Recognition of DELTA-sagatoxin-Srs1a by a designed minibinder

The surface of DELTA-sagatoxin-Srs1a covered by this 83-residue minibinder centred on a loop bearing two methionines, an aspartate and an arginine between two tyrosines. Beside it lay a tryptophan and basic side chains on strands, and another tyrosine on a helix.

Target sequence: MPHRVCSVEINNNSGSYTLSNPRVFTESGCCEIPLPPMVGPCSAASGLFNKTSGAATGSVGVFTYDLYNPDLNDYSHVMAVMFSVPYDRMMYSNWFAVGIFERGNDCDYNLYDVMYNGSENYFVRAKADGSCISYEGDYVIVSASMSDSGEAVLRLDLSDTGMY

Starting binder sequence: DDDEEEADVDDLTPEQAAKVLERLRYAYFGDDEEAAREFREAAKNEEALREFLKKLKQGGRAPSREQMESLFREFVEAAKKAR

A model of the two together, with the target as the first chain:
């Protein structure tokens, strides 16, 4: 059976924000290597999502981190990342999305569905082709790229905006 | 990785179209043997099968489970009527 993997690489290049409180919803497959509980400024992390073993399924879902700024005591926003590595790559392509949502948005089927199918309000979505997409919030930018492969790599970067 | 490329439905051989249907059926319906038999019978109508696959490919993103259940039911009925 072909492999369906989304390997996540995170670089937090922000000066003030910590990624915390990871949450995961998988529409298809599972989270094989969990996301770390915190990714501080100037830190890196990784995780791995895989299809269900022995099944003709994809690796599809969404994960979130709270965007925590201890200097402002600010927990008001959540970074969300949607990924789709479909099993049937003849019919469908890899897709991904990144965005910043207000606290109170759960990491669930609805968030996945909005980021996969919905209108782009608090996120940007693209077909995976290795090119970078970015969502600019008030203080941080979430940037990502995703490879067009059944064993995909999603590279995520959190950086500061030019706000002063 | 598997190296499959996204393809135009009109360029698929009948064998390829049947294989795509089987992959989608299994992904959405699993090991339901009654459904499998029903869909294989419907797939003998090549024109209906191709129209179905074109409908499924619209938009470039995979349908939800609920959408797919409705579309498969319509496909089975369309294949019966096209005789």
């Amino acid at each position: 059976m072909p492999h369906r993997v989304c390997s996540v690489e995170i670089n937090n290049n922000s000066g003030s924000y910590t990624l915390s409180n990871p949450r995961v919803f998988t529409e298809s497959g599972c989270c094989e290597i969990p996301l770390p509980p915190m990714v501080g400024p100037c830190s890196a992390a990784s995780g791995l999502f895989n299809k269900t073993s022995g099944a003709a399924t994809g690796s599809v879902g969404v994960f979130t981190y709270d965007l925590y700024n201890p200097d402002l005591n600010d927990y008001s926003h959540v970074m969300a990342v949607m990924f789709s590595v479909p099993y049937d790559r003849m019919m469908y392509s890899n897709w991904f999305a990144v965005g910043i949502f207000e606290r109170g948005n759960d990491c669930d089927y609805n968030l996945y569905d909005v980021m996969y199918n919905g209108s782009e309000n608090y996120f940007v979505r693209a077909k995976a082709d290795g090119s970078c997409i970015s969502y600019e919030g008030d203080y941080v930018i979430v940037s990502a790229s995703m490879s067009d492969s059944g064993e995909a790599v999603l590279r995520l970067d959190l950086s500061d905006t030019g706000m002063y | 990785d598997d190296d499959e490329e996204e393809a135009d439905v009109d360029d698929l051989t009948p064998e390829q179209a049947a294989k795509v249907l089987e992959r989608l059926r299994y992904a959405y319906f699993g090991d339901d043997e009654e459904a499998a038999r029903e869909f294989r019978e419907a797939a003998k109508n090549e024109e209906a099968l191709r129209e179905f696959l074109k409908k499924l490919k619209q938009g470039g993103r995979a349908p939800s489970r609920e959408q797919m259940e409705s579309l498969f039911r319509e496909f089975v009925e369309a294949a019966k009527k096209a005789r």

All structures and outcomes came from computational prediction of the interface, and none was confirmed by experiment.

In the starting complex, the binder's V20 and L24 in helix 1 and L53 and K57 in helix 3 gathered around target M91, while R23 formed a salt bridge with target D88. The acidic N-terminal tail ran alongside the same loop, and binder residues 61 to 63 lay against target Y92, W95 and Y116. Each mutant of the binder was compared with the incumbent, the best design up to that point.

The substitution L21A was predicted to be neutral. Neither leucine nor alanine at this helix 1 position made lasting contact with the target. The salt bridge from binder E6 to target K127 and the contact of L24 with target D88 disappeared at no evident cost, and the starting design remained the incumbent.

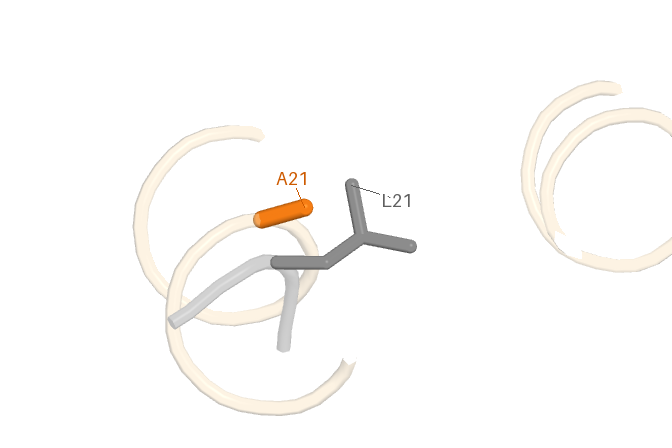
The site of L21A, with the old side chain gray and the new one orange; target residues, blue in close-ups, are too distant to appear here. Each close-up shows one of several predicted models, with close polar atoms joined by dashes; the text follows the consensus of the predictions, so the two can differ.

Combining V20I with R61G left predicted affinity about the same, and neither was kept. Isoleucine touched target M90 and M91 as valine had. Glycine gave up the arginine's packing against target W95 and Y116 and its hydrogen bond to the Y116 backbone, but also removed a positive charge near target R125. The loss and the relief may have cancelled.

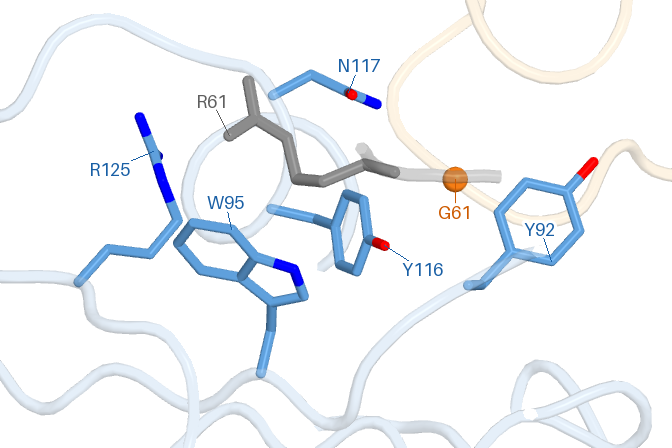
R61G beside target Y92, W95, Y116 and R125.

R61L alone was predicted neither to stabilize nor to destabilize the complex, so the incumbent stood. Leucine preserved the packing against target W95 and Y116 without the hydrogen bond or the like charge. Together with the glycine result, this suggested that arginine offered little net advantage in this loop.

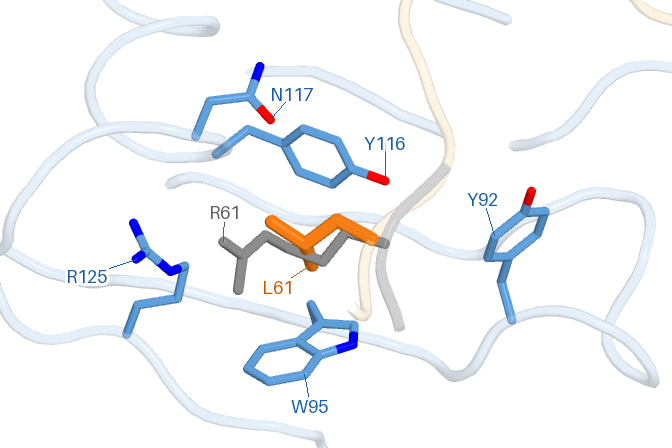
R61L with target Y92, W95, Y116 and R125.

The mutant carrying E4K and F72L was predicted to bind more tightly and became the incumbent. In the tail, E4 had sat near the similarly charged target D88, whereas lysine only grazed target R89. Binder D2 and E6 gained hydrogen bonds to target R89 and S93, respectively, although L24 drew away from target D88 and M91. Position 72 in helix 4 had no persistent partner on the target, so relief of repulsion was the likelier explanation, but the substitutions were not tested separately.

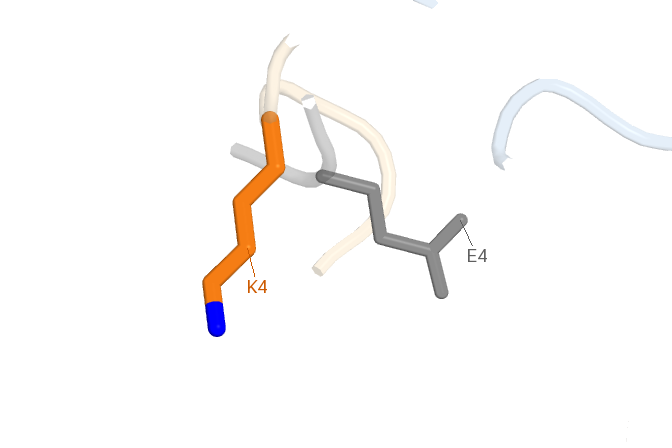
E4K, with the old binder superimposed on the new pose and no target residue near enough to draw.

With D2E, V20L, L24E and L56E together, predicted affinity was far lower, and the mutant was discarded. It could not be placed reliably on the target. Previously D2 had paired with target R4, V20 had touched target M90 and M91, and L56 had also rested on M91. New carboxylates beside this nonpolar cluster and near target D88 were plausibly costly, though no single substitution could be blamed.

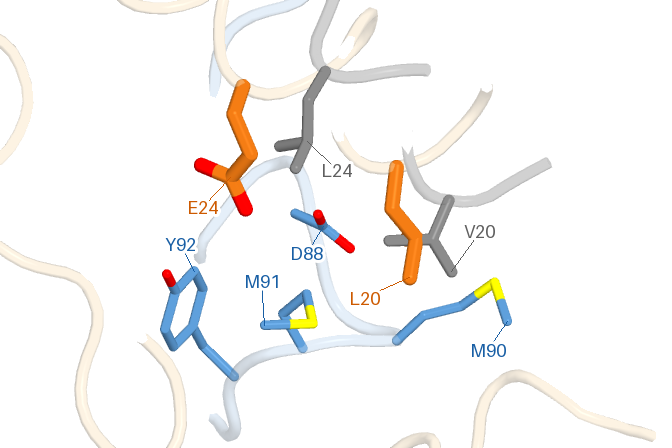
V20L and L24E with target D88, M90, M91 and Y92.

The helix 1 pair Y26E and A27Q was predicted to stabilize the complex, and both were carried forward. Glutamate lost the tyrosine's contact with target M1, stayed against target A56 and added a hydrogen bond to target Y87, whose hydroxyl is a natural donor for a carboxylate. Glutamine lay against that tyrosine as alanine had. Elsewhere, binder L12 reached target M90 and P63 left target Y92. The new hydrogen bond may have contributed, but its share was not isolated.

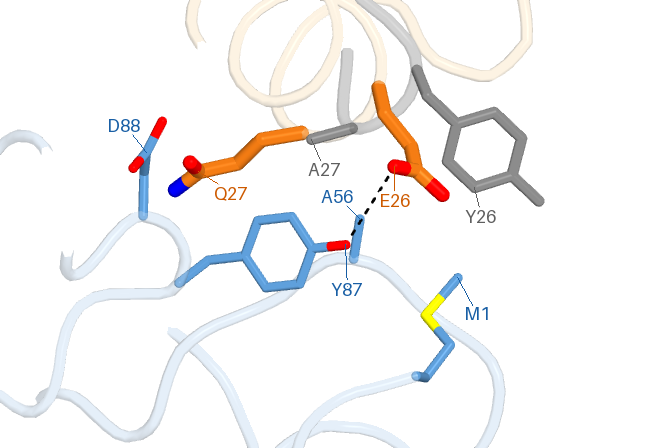
Y26E and A27Q near target M1, A56, Y87 and D88.

A mutant combining R23F, L53M, R61L and A62N was predicted to bind far more weakly and was rejected. No dependable bound arrangement emerged. Phenylalanine could not have preserved the R23 salt bridge to target D88, while L53M and A62N altered side chains that had fitted against target M91 and Y92, respectively. Since R61L had been neutral earlier, suspicion fell on these three.

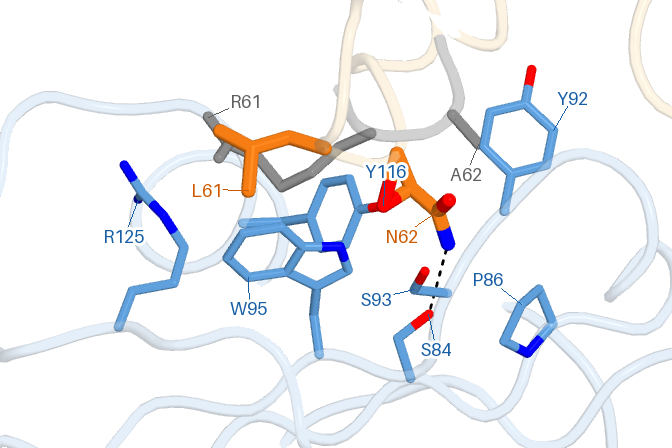
R61L and A62N with target residues including Y92, W95, Y116 and R125.

F39M, in helix 2, was predicted to be deleterious and was not retained. Neither side chain engaged the target steadily. Binder M68 lost contact with target Y92 as P63 regained it, and G60 gained a hydrogen bond to target W95. These shifts did not explain the result.

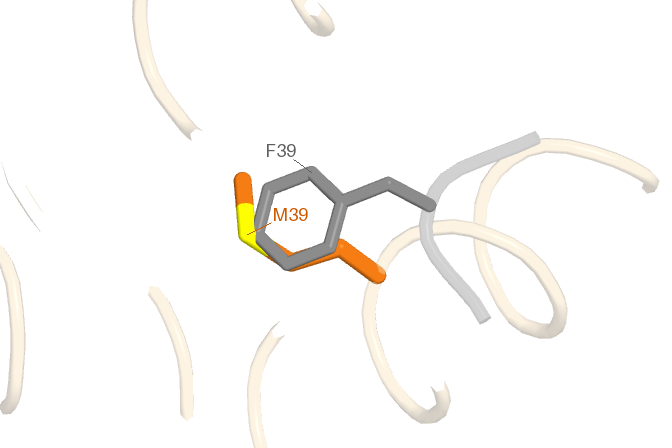
The site of F39M, with no target residue within drawing distance.

L24K lowered predicted affinity, leaving the incumbent in place. Leucine had only brushed target D88, whereas lysine formed a salt bridge with it. However, binder R23 no longer packed against that aspartate, and M68 left target Y92. A second cation may have competed with R23, or cost more to strip of water than the new pair repaid.

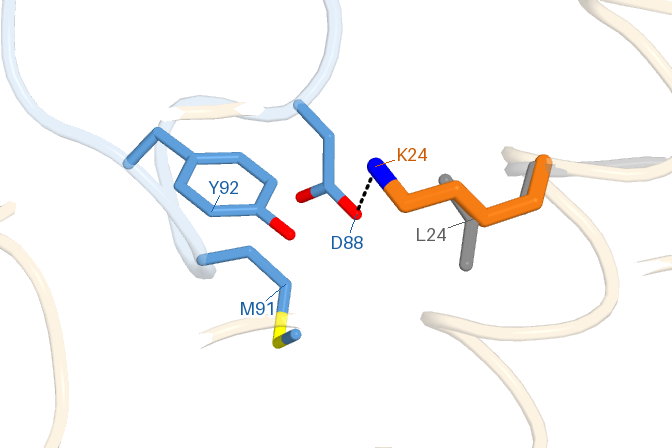
L24K beside target D88, M91 and Y92.

The set D3E, L24M, E47K and E69L was predicted to be beneficial and gave the new incumbent. Methionine at position 24 reached target M91, a pairing suited to its flexible, nonpolar side chain, although binder V20 lost contact with target M90. D3E traded a hydrogen bond to target S149 for a glancing contact with target R89, and positions 47 and 69 stayed off the interface. Better enclosure of target M91 was a reasonable but unproven cause.

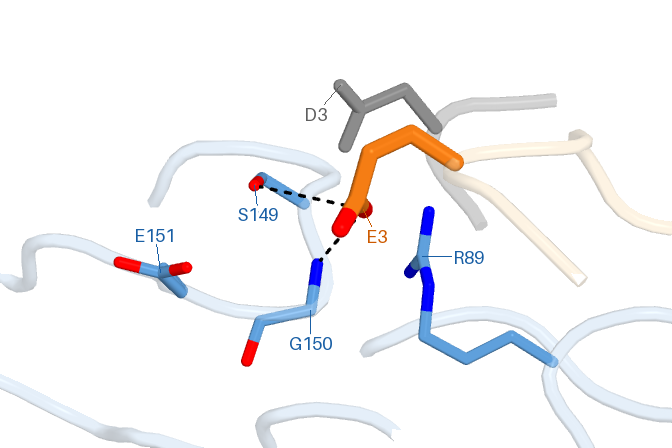
D3E with target R89, S149, G150 and E151.

The single substitution L53T was predicted to destabilize the complex severely and was dropped. Leucine in helix 3 had pressed against target M91, a contact that the shorter, more polar threonine did not maintain. Binder E6 also lost its packing against target M91 and Y92 and its hydrogen bond to the backbone of target S93. The leucine thus appeared to support more of the interface than it touched.

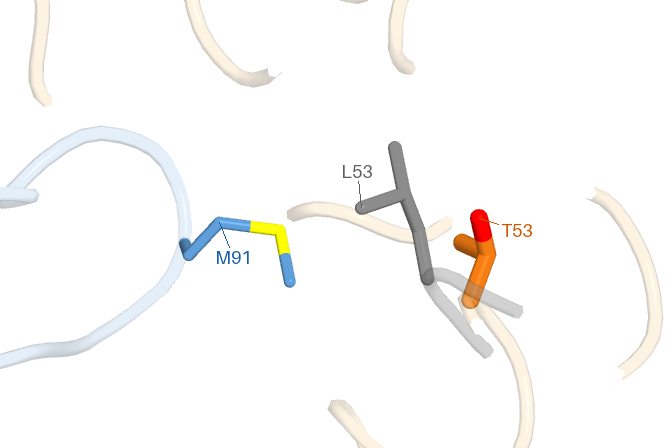
L53T and target M91.

The Q16M and A62L mutant was predicted to bind more weakly and was set aside. Position 16 skimmed target M90 with either side chain. Leucine at 62 kept the alanine's contacts and added packing against target Y116, but binder L56 lost its backbone hydrogen bond to target Y92, and R61 its packing against target R125. The extra bulk may have displaced its neighbours, though Q16M could not be excluded.

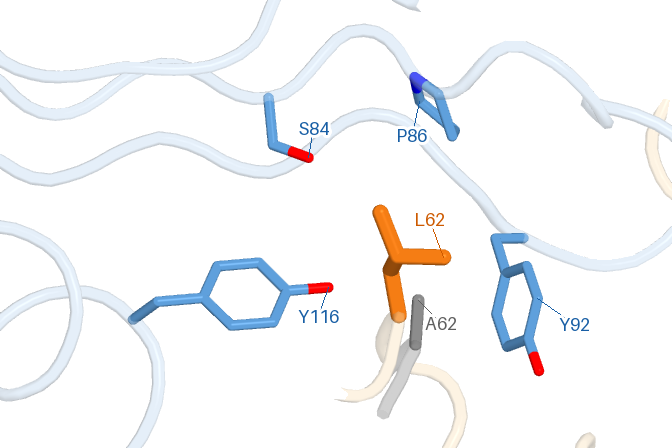
A62L among target S84, P86, Y92 and Y116.

Together, E26D, L53Q, R61K and R65S were predicted to be strongly deleterious, and none was adopted. The mutant's position on the target was too uncertain for contacts to be read. A polar replacement for L53, which had faced target M91, recalled L53T, but shortening E26 might also have broken its hydrogen bond to target Y87.

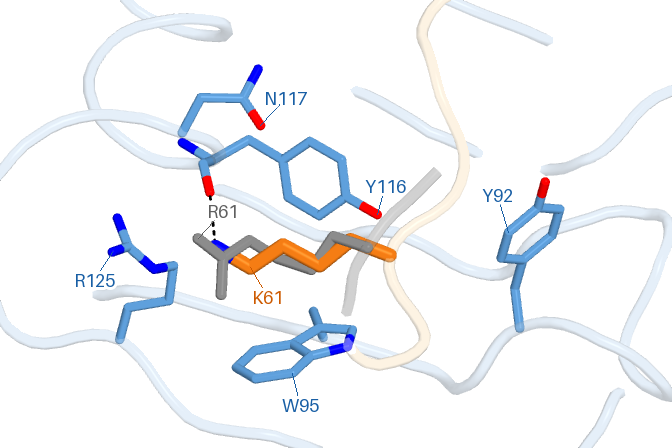
R61K with target Y92, W95, Y116 and R125.

For R23Q with L53K, predicted affinity fell steeply, and the incumbent was unchanged. Glutamine remained against target Y87 but lost the salt bridge to target D88, and lysine failed to hold target M91. Binder E6 lost the same contacts as in L53T, and new packing by V9, Q16 and K19 against the target's loop methionines did not compensate. The resemblance implicated position 53, leaving the cost of R23Q unresolved.

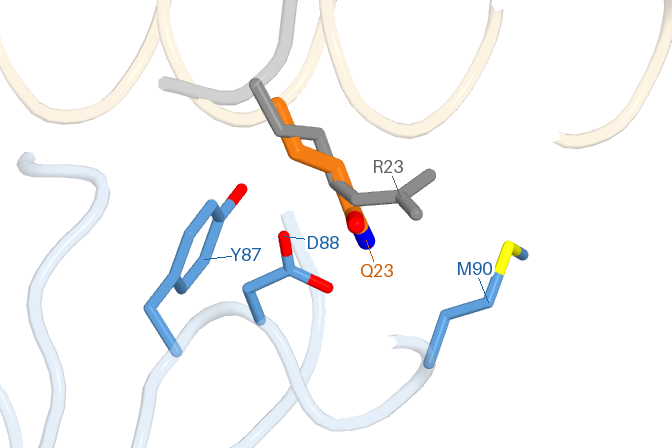
R23Q near target Y87, D88 and M90.

E6A was predicted to tighten binding and was kept. The glutamate had packed against target M91 and Y92, hydrogen-bonded to target S93 and paired its backbone with target R89. Alanine instead took over from binder A7 the backbone hydrogen bond with target M90, while E5 assumed the former role of E6. The tail had apparently slipped by one residue into a register that suited the loop better.

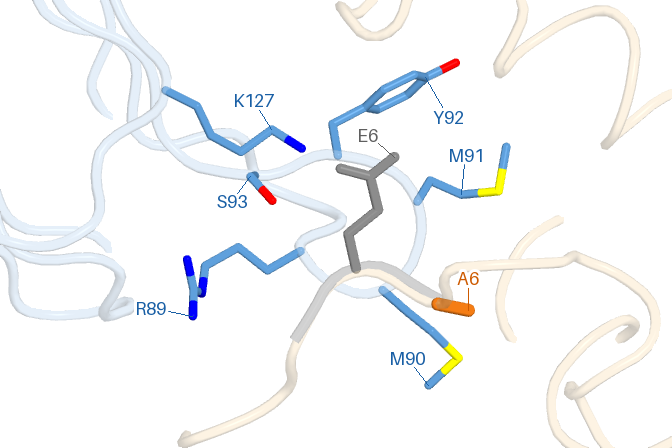
E6A with target R89, M90, M91, Y92, S93 and K127.

This last mutant was the best design overall, with a confidently modelled interface and a predicted affinity far higher than at the start. It carried D3E, E4K, E6A, L24M, Y26E, A27Q, E47K, E69L and F72L.

Final binder sequence: DDEKEAADVDDLTPEQAAKVLERMREQYFGDDEEAAREFREAAKNEKALREFLKKLKQGGRAPSREQMLSLLREFVEAAKKAR

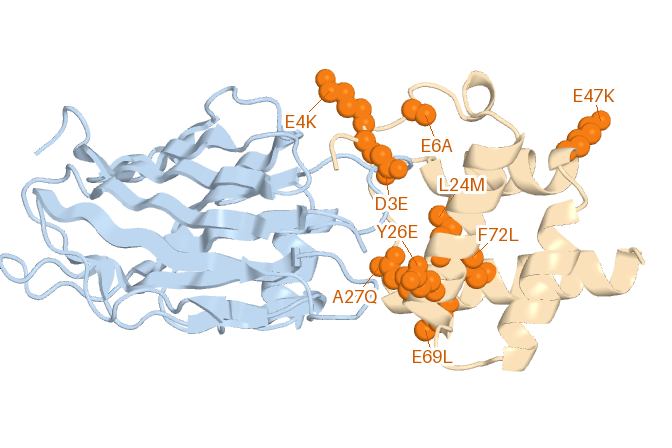
The final complex, with the target pale blue, the binder pale orange and side chains that differ from the start as orange spheres.

The predictions favored a nonpolar enclosure for target M91, built from binder V20, M24, L53 and L56, with the clearest evidence for leucine at 53. Around it, the favored design set R23 against target D88 and a hydrogen-bond acceptor at 26 against target Y87. Its tail paired with the backbone of target R89 and M90, with lysine at 4, alanine at 6 and a glutamate at 5 reaching target S93 and K127. Position 61 tolerated glycine or leucine, whereas both mutants that enlarged A62 fared worse, albeit alongside other substitutions. Above all, the predictions disfavored polar or charged side chains at 53 and charge at 24, even when that charge made a salt bridge.